The target is an Actinomycetes protein of the polyketide cyclase / dehydrase and lipid transport family.

Its sequence is: MTEVCRTVPVPAKDIFAVLADGWSYAGWVVGASHIRDVDPNWPSVGSRIYHKSGPWPVQVADETEVLTMEQDRMLELRAKLWVLGDVRIRVSLLPLAERETEIRMEEHPTGGPVSMAPKVLQDLLLKPRNQEALGRLADLADGRGGGTP

The starting design is a helical minibinder of 93 residues: SKELEKKALKPLKQFVMLALLLLITDFADIVAALSDPDQEEEAKKEIKEFTDYMMKSMKKLSKAKTLKEAFDVLRDALKKFIYEVKRVIRKRQ

Predicted starting complex, target first:
């Protein structure tokens, strides 16, 4: 399991609003390239985003599914790292103040090549991508909610 | 020597594991770059078959008990990578 954290000057509800907008998924998830469709009940448990992964012009159809969800607090997803296998991703939001939230992202390889690697290699491969994803998520949330006080 | 193997085996296996993961992603990137949209299903098959082969290599690596065994996994994986890249190039010509 690989974990990254970032504290951002944005209310938790504004961050969750980005998570709850399935059409914004490619804007914060590194490696997701095109959203083909979003189930109308996203982010309800079992709902899916249909997207493409991989470099153009050969992109594979892929799906991301909600495993668990707590409004404004947490979203847990089943996804794929393109050719490296299956992962479970959990994004948790801890409100520290009205406009200050700690975002915690946990990624657990569940199958395929990356799941066969020792933790030190999993961390090497996943932490930089997840840190970038948290930065993008914070930026999208800031653009929705109205900026840093 | 046995003392060298005790000290070197784990770091070598970690290095080879990283190399195998990089070969998987590099192969997929190369196949994508060589393919056009009407070749998507063929590309997916080629990538899946190579990935499956490399996962077998990763299993062999996990069981390796000597430096030679770990190096042999890497050598075989590199040969397979080069062979499969050449095969894809020929098929796309």
């Amino acid at each position: 399991m690989t974990e990254v954290c970032r504290t951002v000057p944005v209310p938790a509800k504004d961050i969750f609003a980005v998570l709850a907008d399935g059409w914004s998924y490619a804007g914060w998830v590194v490696g997701a390239s095109h959203i083909r469709d979003v189930d109308p009940n996203w982010p309800s448990v079992g709902s899916r985003i249909y997207h493409k992964s991989g470099p153009w012009p050969v992109q594979v159809a892929d799906e991301t599914e909600v495993l668990t969800m707590e409004q404004d607090r947490m979203l847990e997803l089943r996804a794929k790292l393109w050719v490296l296998g299956d992962v479970r991703i959990r994004v948790s939001l801890l409100p520290l103040a009205e406009r200050e939230t700690e975002i915690r992202m946990e990624e657990h390889p569940t199958g395929g090549p990356v799941s066969m690697a020792p933790k030190v290699l999993q961390d090497l491969l996943l932490k930089p991508r997840n840190q970038e994803a948290l930065g993008r998520l914070a930026d999208l949330a800031d653009g929705r909610g109205g900026g840093t006080p | 020597s046995k003392e060298l193997e005790k000290k070197a085996l784990k770091p070598l296996k970690q290095f080879v594991m990283l190399a195998l993961l990089l070969l998987i992603t590099d192969f997929a990137d190369i196949v994508a770059a060589l393919s056009d949209p009407d070749q998507e299903e063929e590309a997916k098959k080629e990538i899946k078959e190579f990935t499956d082969y490399m996962m077998k290599s990763m299993k062999k690596l996990s069981k390796a008990k000597t430096l030679k065994e770990a190096f042999d996994v890497l050598r075989d994986a590199l040969k397979k990578f080069i062979y499969e890249v050449k095969r894809v190039i020929r098929k796309r010509q």

The site on the target is largely nonpolar, comprising the stretch from Pro55 to Val60, a patch from Trp82 to Leu84, and helical and loop residues between Gly112 and Leu125. All structures and outcomes here are computed predictions, untested by experiment. Each mutant adds substitutions to the running best, initially the starting design, and these carry forward only if it is predicted to do better.

Binder Met17 rests against target Ala117 and Leu121, while binder Glu40 grazes target Gln59. Is M17V+E40Y predicted to bind more tightly than the running best?

No, much less tightly. Val17 keeps its predecessor's partners and adds target Pro118, and Tyr40 meets target Pro57. However, binder Ala32 and Pro37 lose their packing on target Pro55 and Pro57, so the bulky tyrosine may displace its neighbors from that loop.

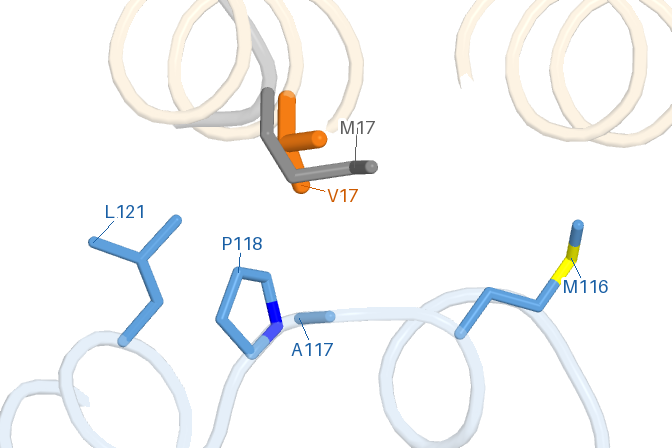
M17V beside target Ala117, Pro118 and Leu121, with the old side chain gray, the new one orange and target residues blue. Throughout, dashed lines are the polar contacts of just the one model drawn; the text counts only contacts that most of the models share.

Binder Asp29 lies against target Trp82, and binder Met55 covers target Gly112, Pro113 and Met116. Which direction does predicted affinity move with D29V+M55F?

Sharply downward. The mutant cannot be placed reliably on the target. A rigid ring may fit poorly where flexible methionine lay, although Val29 could also be responsible.

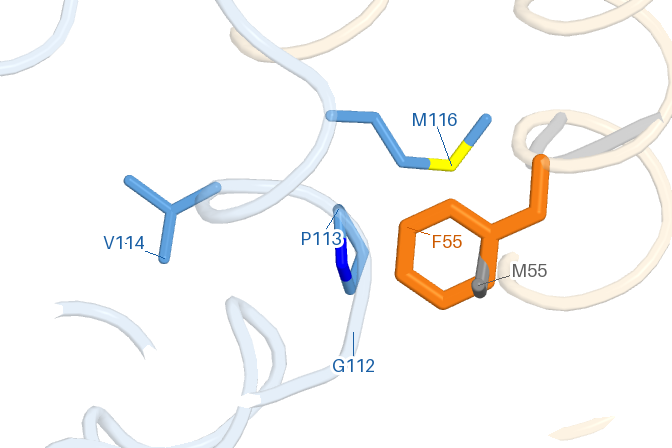
M55F laid onto the earlier design's pose, near target Gly112, Pro113 and Met116.

Binder Met17 contacts target Ala117 and Leu121, the binder's loop residue Ser35 brushes target Pro57 and Val58, and its Ile47 just reaches target Val83. Would M17W+S35V+I47V be a step backward?

Yes, predicted binding worsens greatly. No dependable arrangement emerges. Tryptophan might be too large for position 17, but its effect cannot be separated from the others.

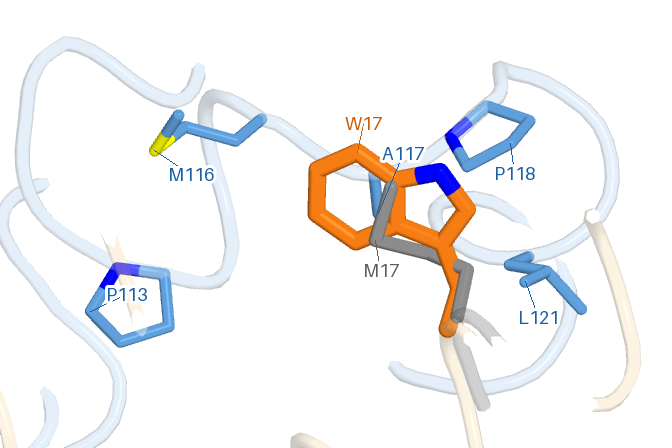
M17W with target Met116, Ala117, Pro118 and Leu121.

Binder Leu18 leans on target Leu121, and binder Lys44 on target Val60. Does L18D+K44N give the target a stronger partner?

No, a far weaker one is predicted, and its placement is uncertain. Both substitutions put short polar groups where longer carbon chains met nonpolar residues, and burying aspartate's charge would probably be costly.

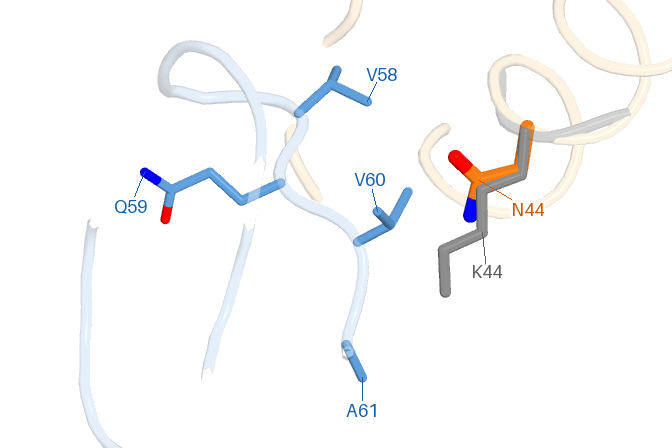
K44N laid onto the earlier design's pose, near target Val58, Gln59 and Val60.

On the binder's second helix, Lys44 touches target Val60, and Met55 touches target Gly112, Pro113 and Met116. Should we expect K44Y+M55Y to boost binding?

No, expect a steep decline. Tyr44 adds target Trp82 and Val83, and Tyr55 keeps methionine's partners. Yet binder Met17 shifts from target Ala117 and Leu121 to Met116, and binder Ile24 loses target Val83. The larger rings may push the first helix out of position.

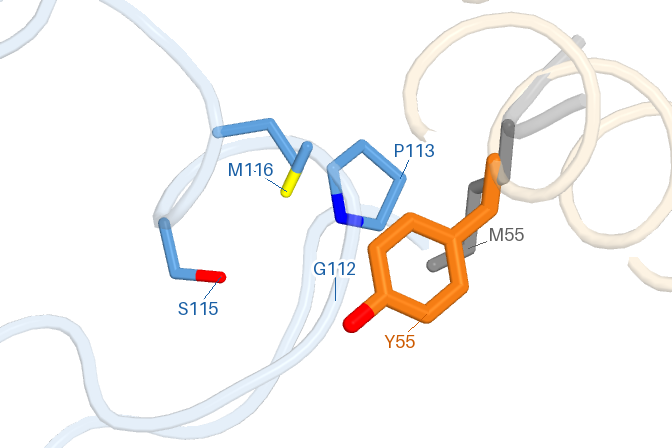
M55Y with target Gly112, Pro113 and Met116.

Binder Ala32 nestles against target Pro55 and Val58, and binder Met58 against target Pro113 and Met116. Is A32M+M58G expected to bind more tightly than the running best?

No, far less tightly, with no trustworthy structure for the complex. Glycine removes a packing side chain and tends to destabilize helices, while methionine may overfill alanine's space. Either could account for the loss.

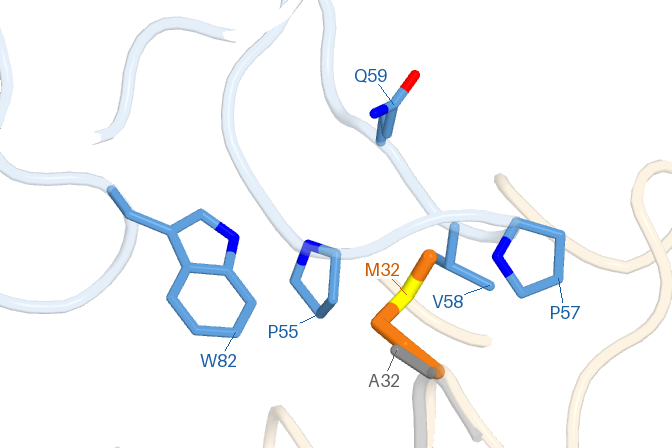
A32M laid onto the earlier design's pose, near target Pro55, Val58 and Trp82.

Binder Gln14 skims target Pro118, Val120 and Leu121, while binder Ser62 has no lasting contact with the target. Which way does predicted affinity move with Q14E+S62Q?

Upward, and this mutant becomes the running best. Glu14 skims the same residues, whereas Gln62 forms a hydrogen bond to the backbone of target Met116. Glutamine's longer reach is the likelier explanation, though neither substitution is tested alone.

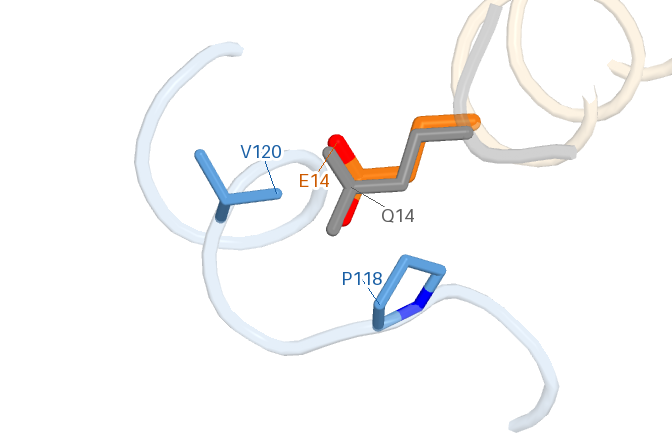
Q14E with target Pro118 and Val120.

Binder Glu14 lightly touches target Pro118, Val120 and Leu121, and binder Ala28 sits against target Trp82 and Val83. Would E14A+A28G be a step backward?

Yes, modelled binding worsens. Ala14 grazes only target Leu121, and Gly28 hardly reaches target Trp82 and Val83. Binder Asp29 gains a hydrogen bond to target Trp82 and binder Ile24 meets target Leu84, but lost packing and a more flexible helix may outweigh these gains.

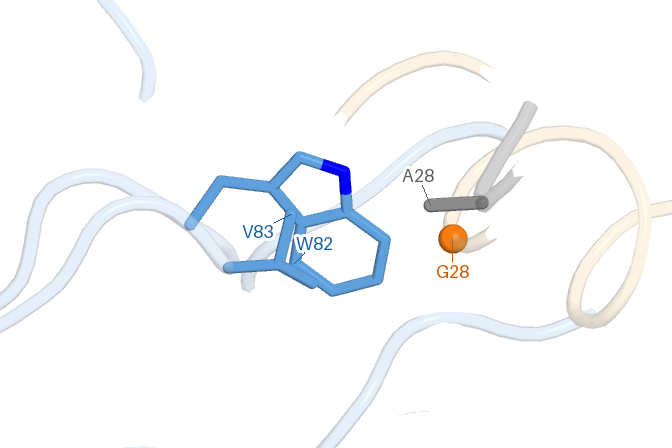
A28G with target Trp82 and Val83.

Binder Ile24 contacts target Val83 and Pro113, and binder Lys59 lies along target Met116. Does I24F+K59Y make a stronger partner than the running best?

No, a much weaker one is predicted. Phe24 adds target Leu84, but Tyr59 only brushes target Met116. Although binder Glu40 gains a hydrogen bond to the backbone of target Gln59, binder Thr25 and Ala28 lose target Leu84 and Val83, respectively. The phenyl ring may crowd its neighbors.

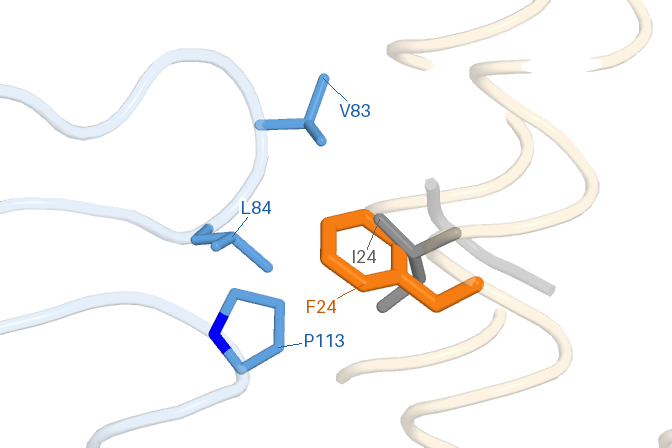
I24F with target Val83, Leu84 and Pro113.

Binder Ala28 meets target Trp82 and Val83, and binder Ala43 meets target Val58. Should we expect A28T+A43G to boost binding?

Yes, a boost is predicted, and both substitutions join the running best. Thr28 extends its packing to target Pro55, while Gly43 scarcely touches target Val58. Binder Glu40 gains a hydrogen bond to the backbone of target Gln59, and binder Thr51 eases off target Pro113. Adding bulk on one helix and trimming the other may seat the binder better.

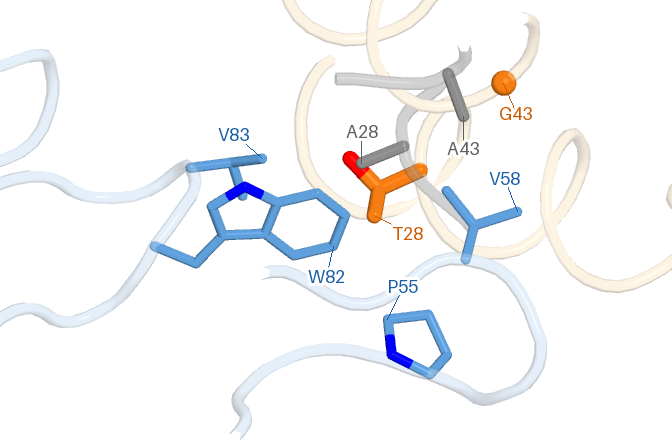
A28T+A43G with target Pro55, Val58, Trp82 and Val83.

Binder Asp29 now grazes target Pro55, and binder Lys45 has no consistent partner on the target. Is D29N+K45R predicted to bind more tightly?

No, about as tightly, so the running best stands. Asn29 still grazes that proline, and Arg45 remains unengaged. Conservative substitutions at such peripheral positions probably matter little.

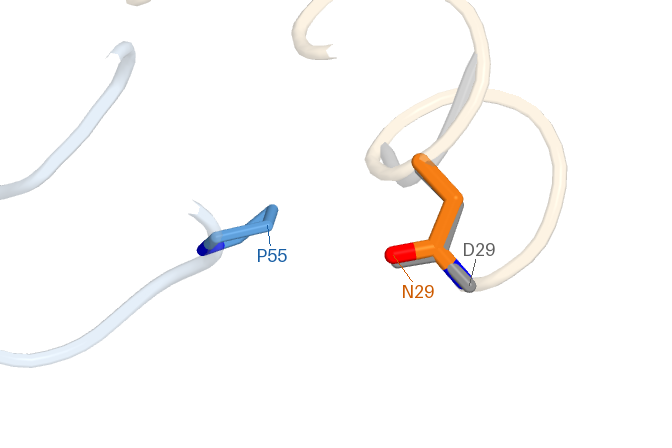
D29N with target Pro55.

Pro37, in a binder loop, rests on target Trp56 and Pro57, and binder Glu40 hydrogen-bonds to the backbone of target Gln59. Where does computed affinity go with P37Q+E40D?

Downward. Gln37 keeps only glancing contact, Asp40 instead makes a backbone-to-backbone hydrogen bond with target Pro57, and binder Ala32 loses target Val58. New hydrogen bonds join binder Asp38 to target Trp56 and binder Lys44 to the backbone of target Gln59, but they may not make up for proline's packing and rigidity.

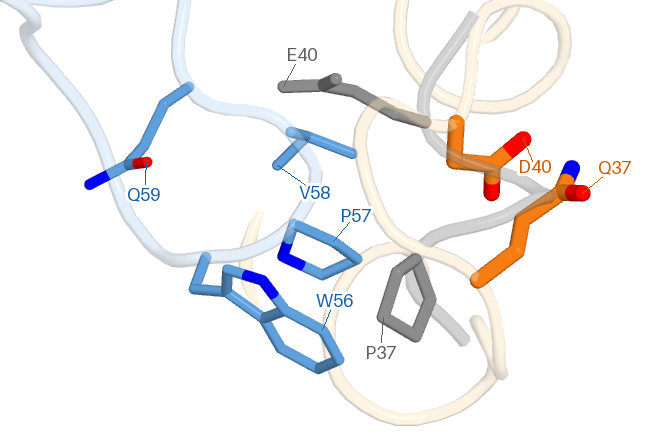
P37Q+E40D with target Trp56, Pro57, Val58 and Gln59.

Binder Ala32 fits against target Pro55 and Val58, and binder Ile47 now against target Val58 and Trp82. Would A32Y+I47W set this binder back?

Yes, predicted binding worsens. Tyr32 lies on target Pro57 and Val58, and Trp47 on target Trp56 and Val83. Binder Thr28 trades target Pro55 for Trp56, and binder Pro37 loses its packing on that loop. The large rings seem to force a less favorable fit.

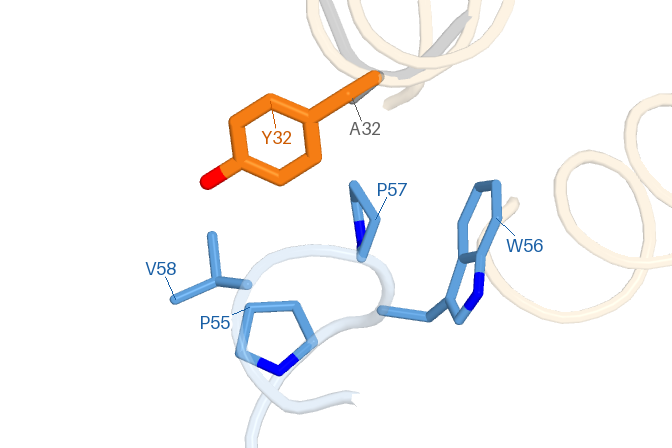
A32Y near target Pro55, Trp56, Pro57 and Val58, with the old binder laid onto the new pose.

Binder Leu21 presses on target Pro113, binder Lys44 spans target Val58 and Val60, and binder Thr51 skims target Val83 and Pro113. Does L21R+K44I+T51S give the target a stronger partner?

No, the prediction is a far weaker one, without a reliable binding geometry. Arginine's charge amid nonpolar packing is a plausible cause, though the other substitutions may contribute.

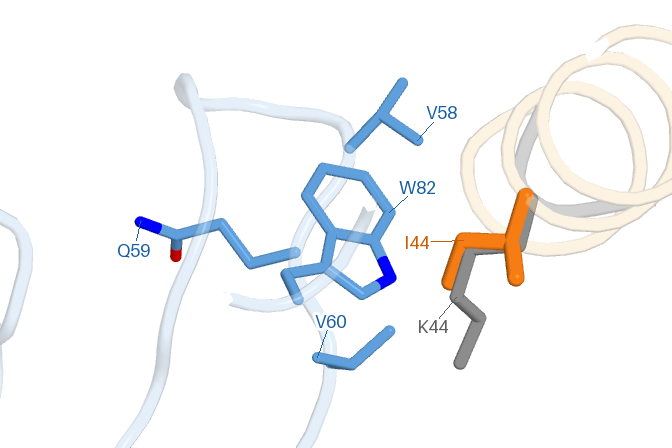
K44I laid onto the earlier design's pose, near target Val58, Val60 and Trp82.

Binder Glu14 brushes target Pro118, Val120 and Leu121, while binder Thr28 contacts target Pro55, Trp82 and Val83. Should we expect E14L+T28A to boost binding?

No, expect essentially no change, and neither substitution is kept. Leu14 packs against the residues glutamate only brushed, but Ala28 gives up target Pro55 and binder Glu40 loses its hydrogen bond. Gains and losses may cancel.

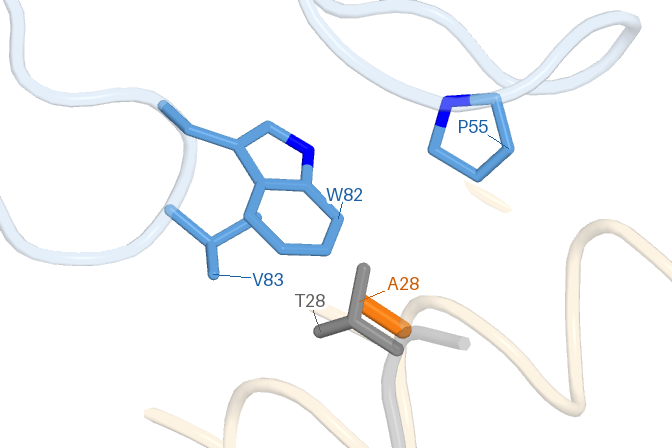
T28A with target Pro55, Trp82 and Val83.

Binder Met17 lies on target Ala117 and Leu121, and binder Met55 on target Gly112, Pro113 and Met116. Is M17V+M55L predicted to bind more tightly than the running best?

No, much less tightly. Val17 keeps the same partners, but Leu55 loses target Met116. Farther away, binder Ala32, Pro37 and Glu40 lose interactions with target Val58, Pro57 and Gln59, respectively. Shorter, branched side chains may shift the whole binder.

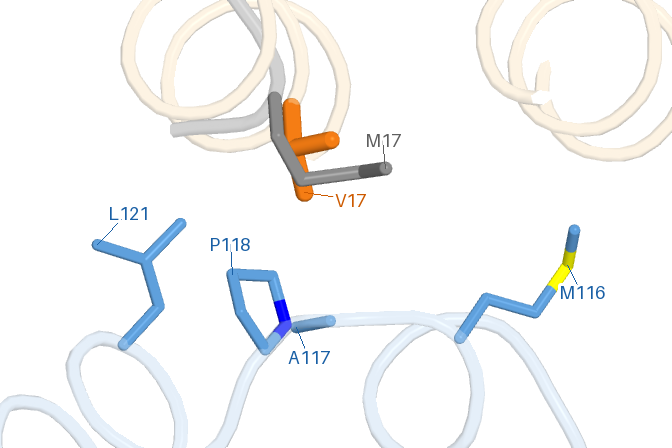
M17V with target Met116, Ala117, Pro118 and Leu121.

Binder Thr25 touches target Leu84, binder Lys44 touches target Val58 and Val60, and Val88 on the binder's third helix makes no sustained target contact. Which direction does predicted affinity move with T25M+K44Q+V88A?

Upward, making this the running best. Met25 stays on target Leu84, and Ala88 remains outside the interface. Gln44 keeps target Val60 and hydrogen-bonds to the backbone of target Gln59. That bond and a more hydrophobic partner for the leucine could both help, but their effects are not isolated.

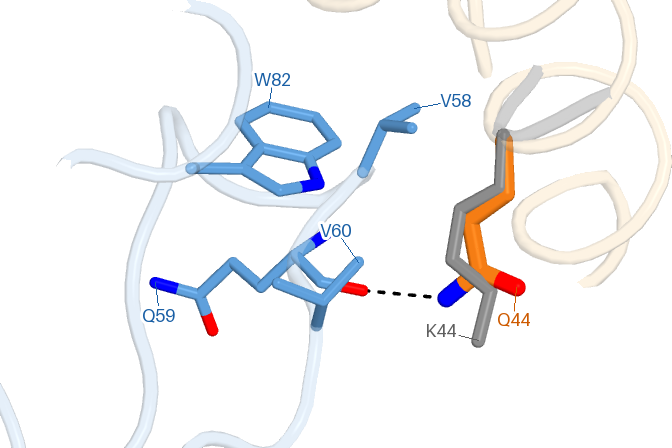
K44Q with target Val58, Gln59, Val60 and Trp82.

This last mutant is the best design overall. It carries Q14E+T25M+A28T+A43G+K44Q+S62Q+V88A and is predicted to bind far better than the starting design, with a confidently modelled interface.

Its sequence is: SKELEKKALKPLKEFVMLALLLLIMDFTDIVAALSDPDQEEEGQKEIKEFTDYMMKSMKKLQKAKTLKEAFDVLRDALKKFIYEVKRAIRKRQ

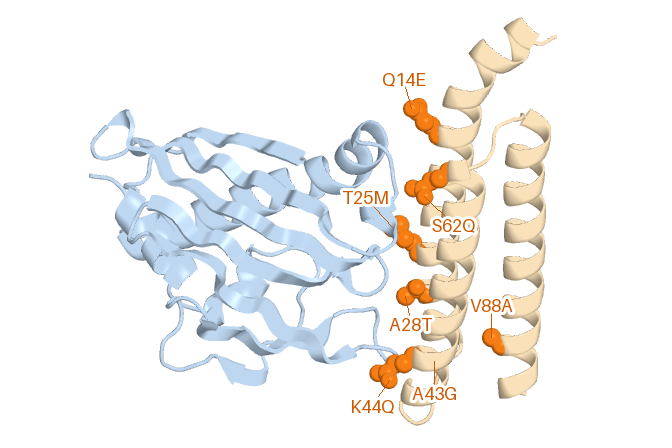
The final complex, with the target pale blue, the binder pale orange and side chains that differ from the start as orange spheres.

Against this target, the predictions favor a nonpolar face built from two helices, with hydrogen bonds at its edges. Binder Met17, Leu18, Leu21, Met55, Met58 and Lys59 supply nonaromatic, mostly flexible side chains to the target's Gly112 to Leu121 region, while binder Ile24 and Met25 cover target Val83 and Leu84. Around the target's Pro55 to Val58 loop and Trp82, the favored binder residues are compact: threonine or alanine at 28, Ala32, a rigid Pro37 and Ile47, with glycine tolerated at 43. Long polar side chains suit binder positions 40, 44 and 62, where they reach the backbone of target Gln59 or Met116.

The predictions argue against aromatic rings at binder positions 17, 24, 32, 47 and 55, shortening both Met17 and Met55, charges at 18 or 21, glycine at 28 or 58, and losing Pro37. Each warning comes from mutants with several substitutions, so it applies most firmly to the combinations tried.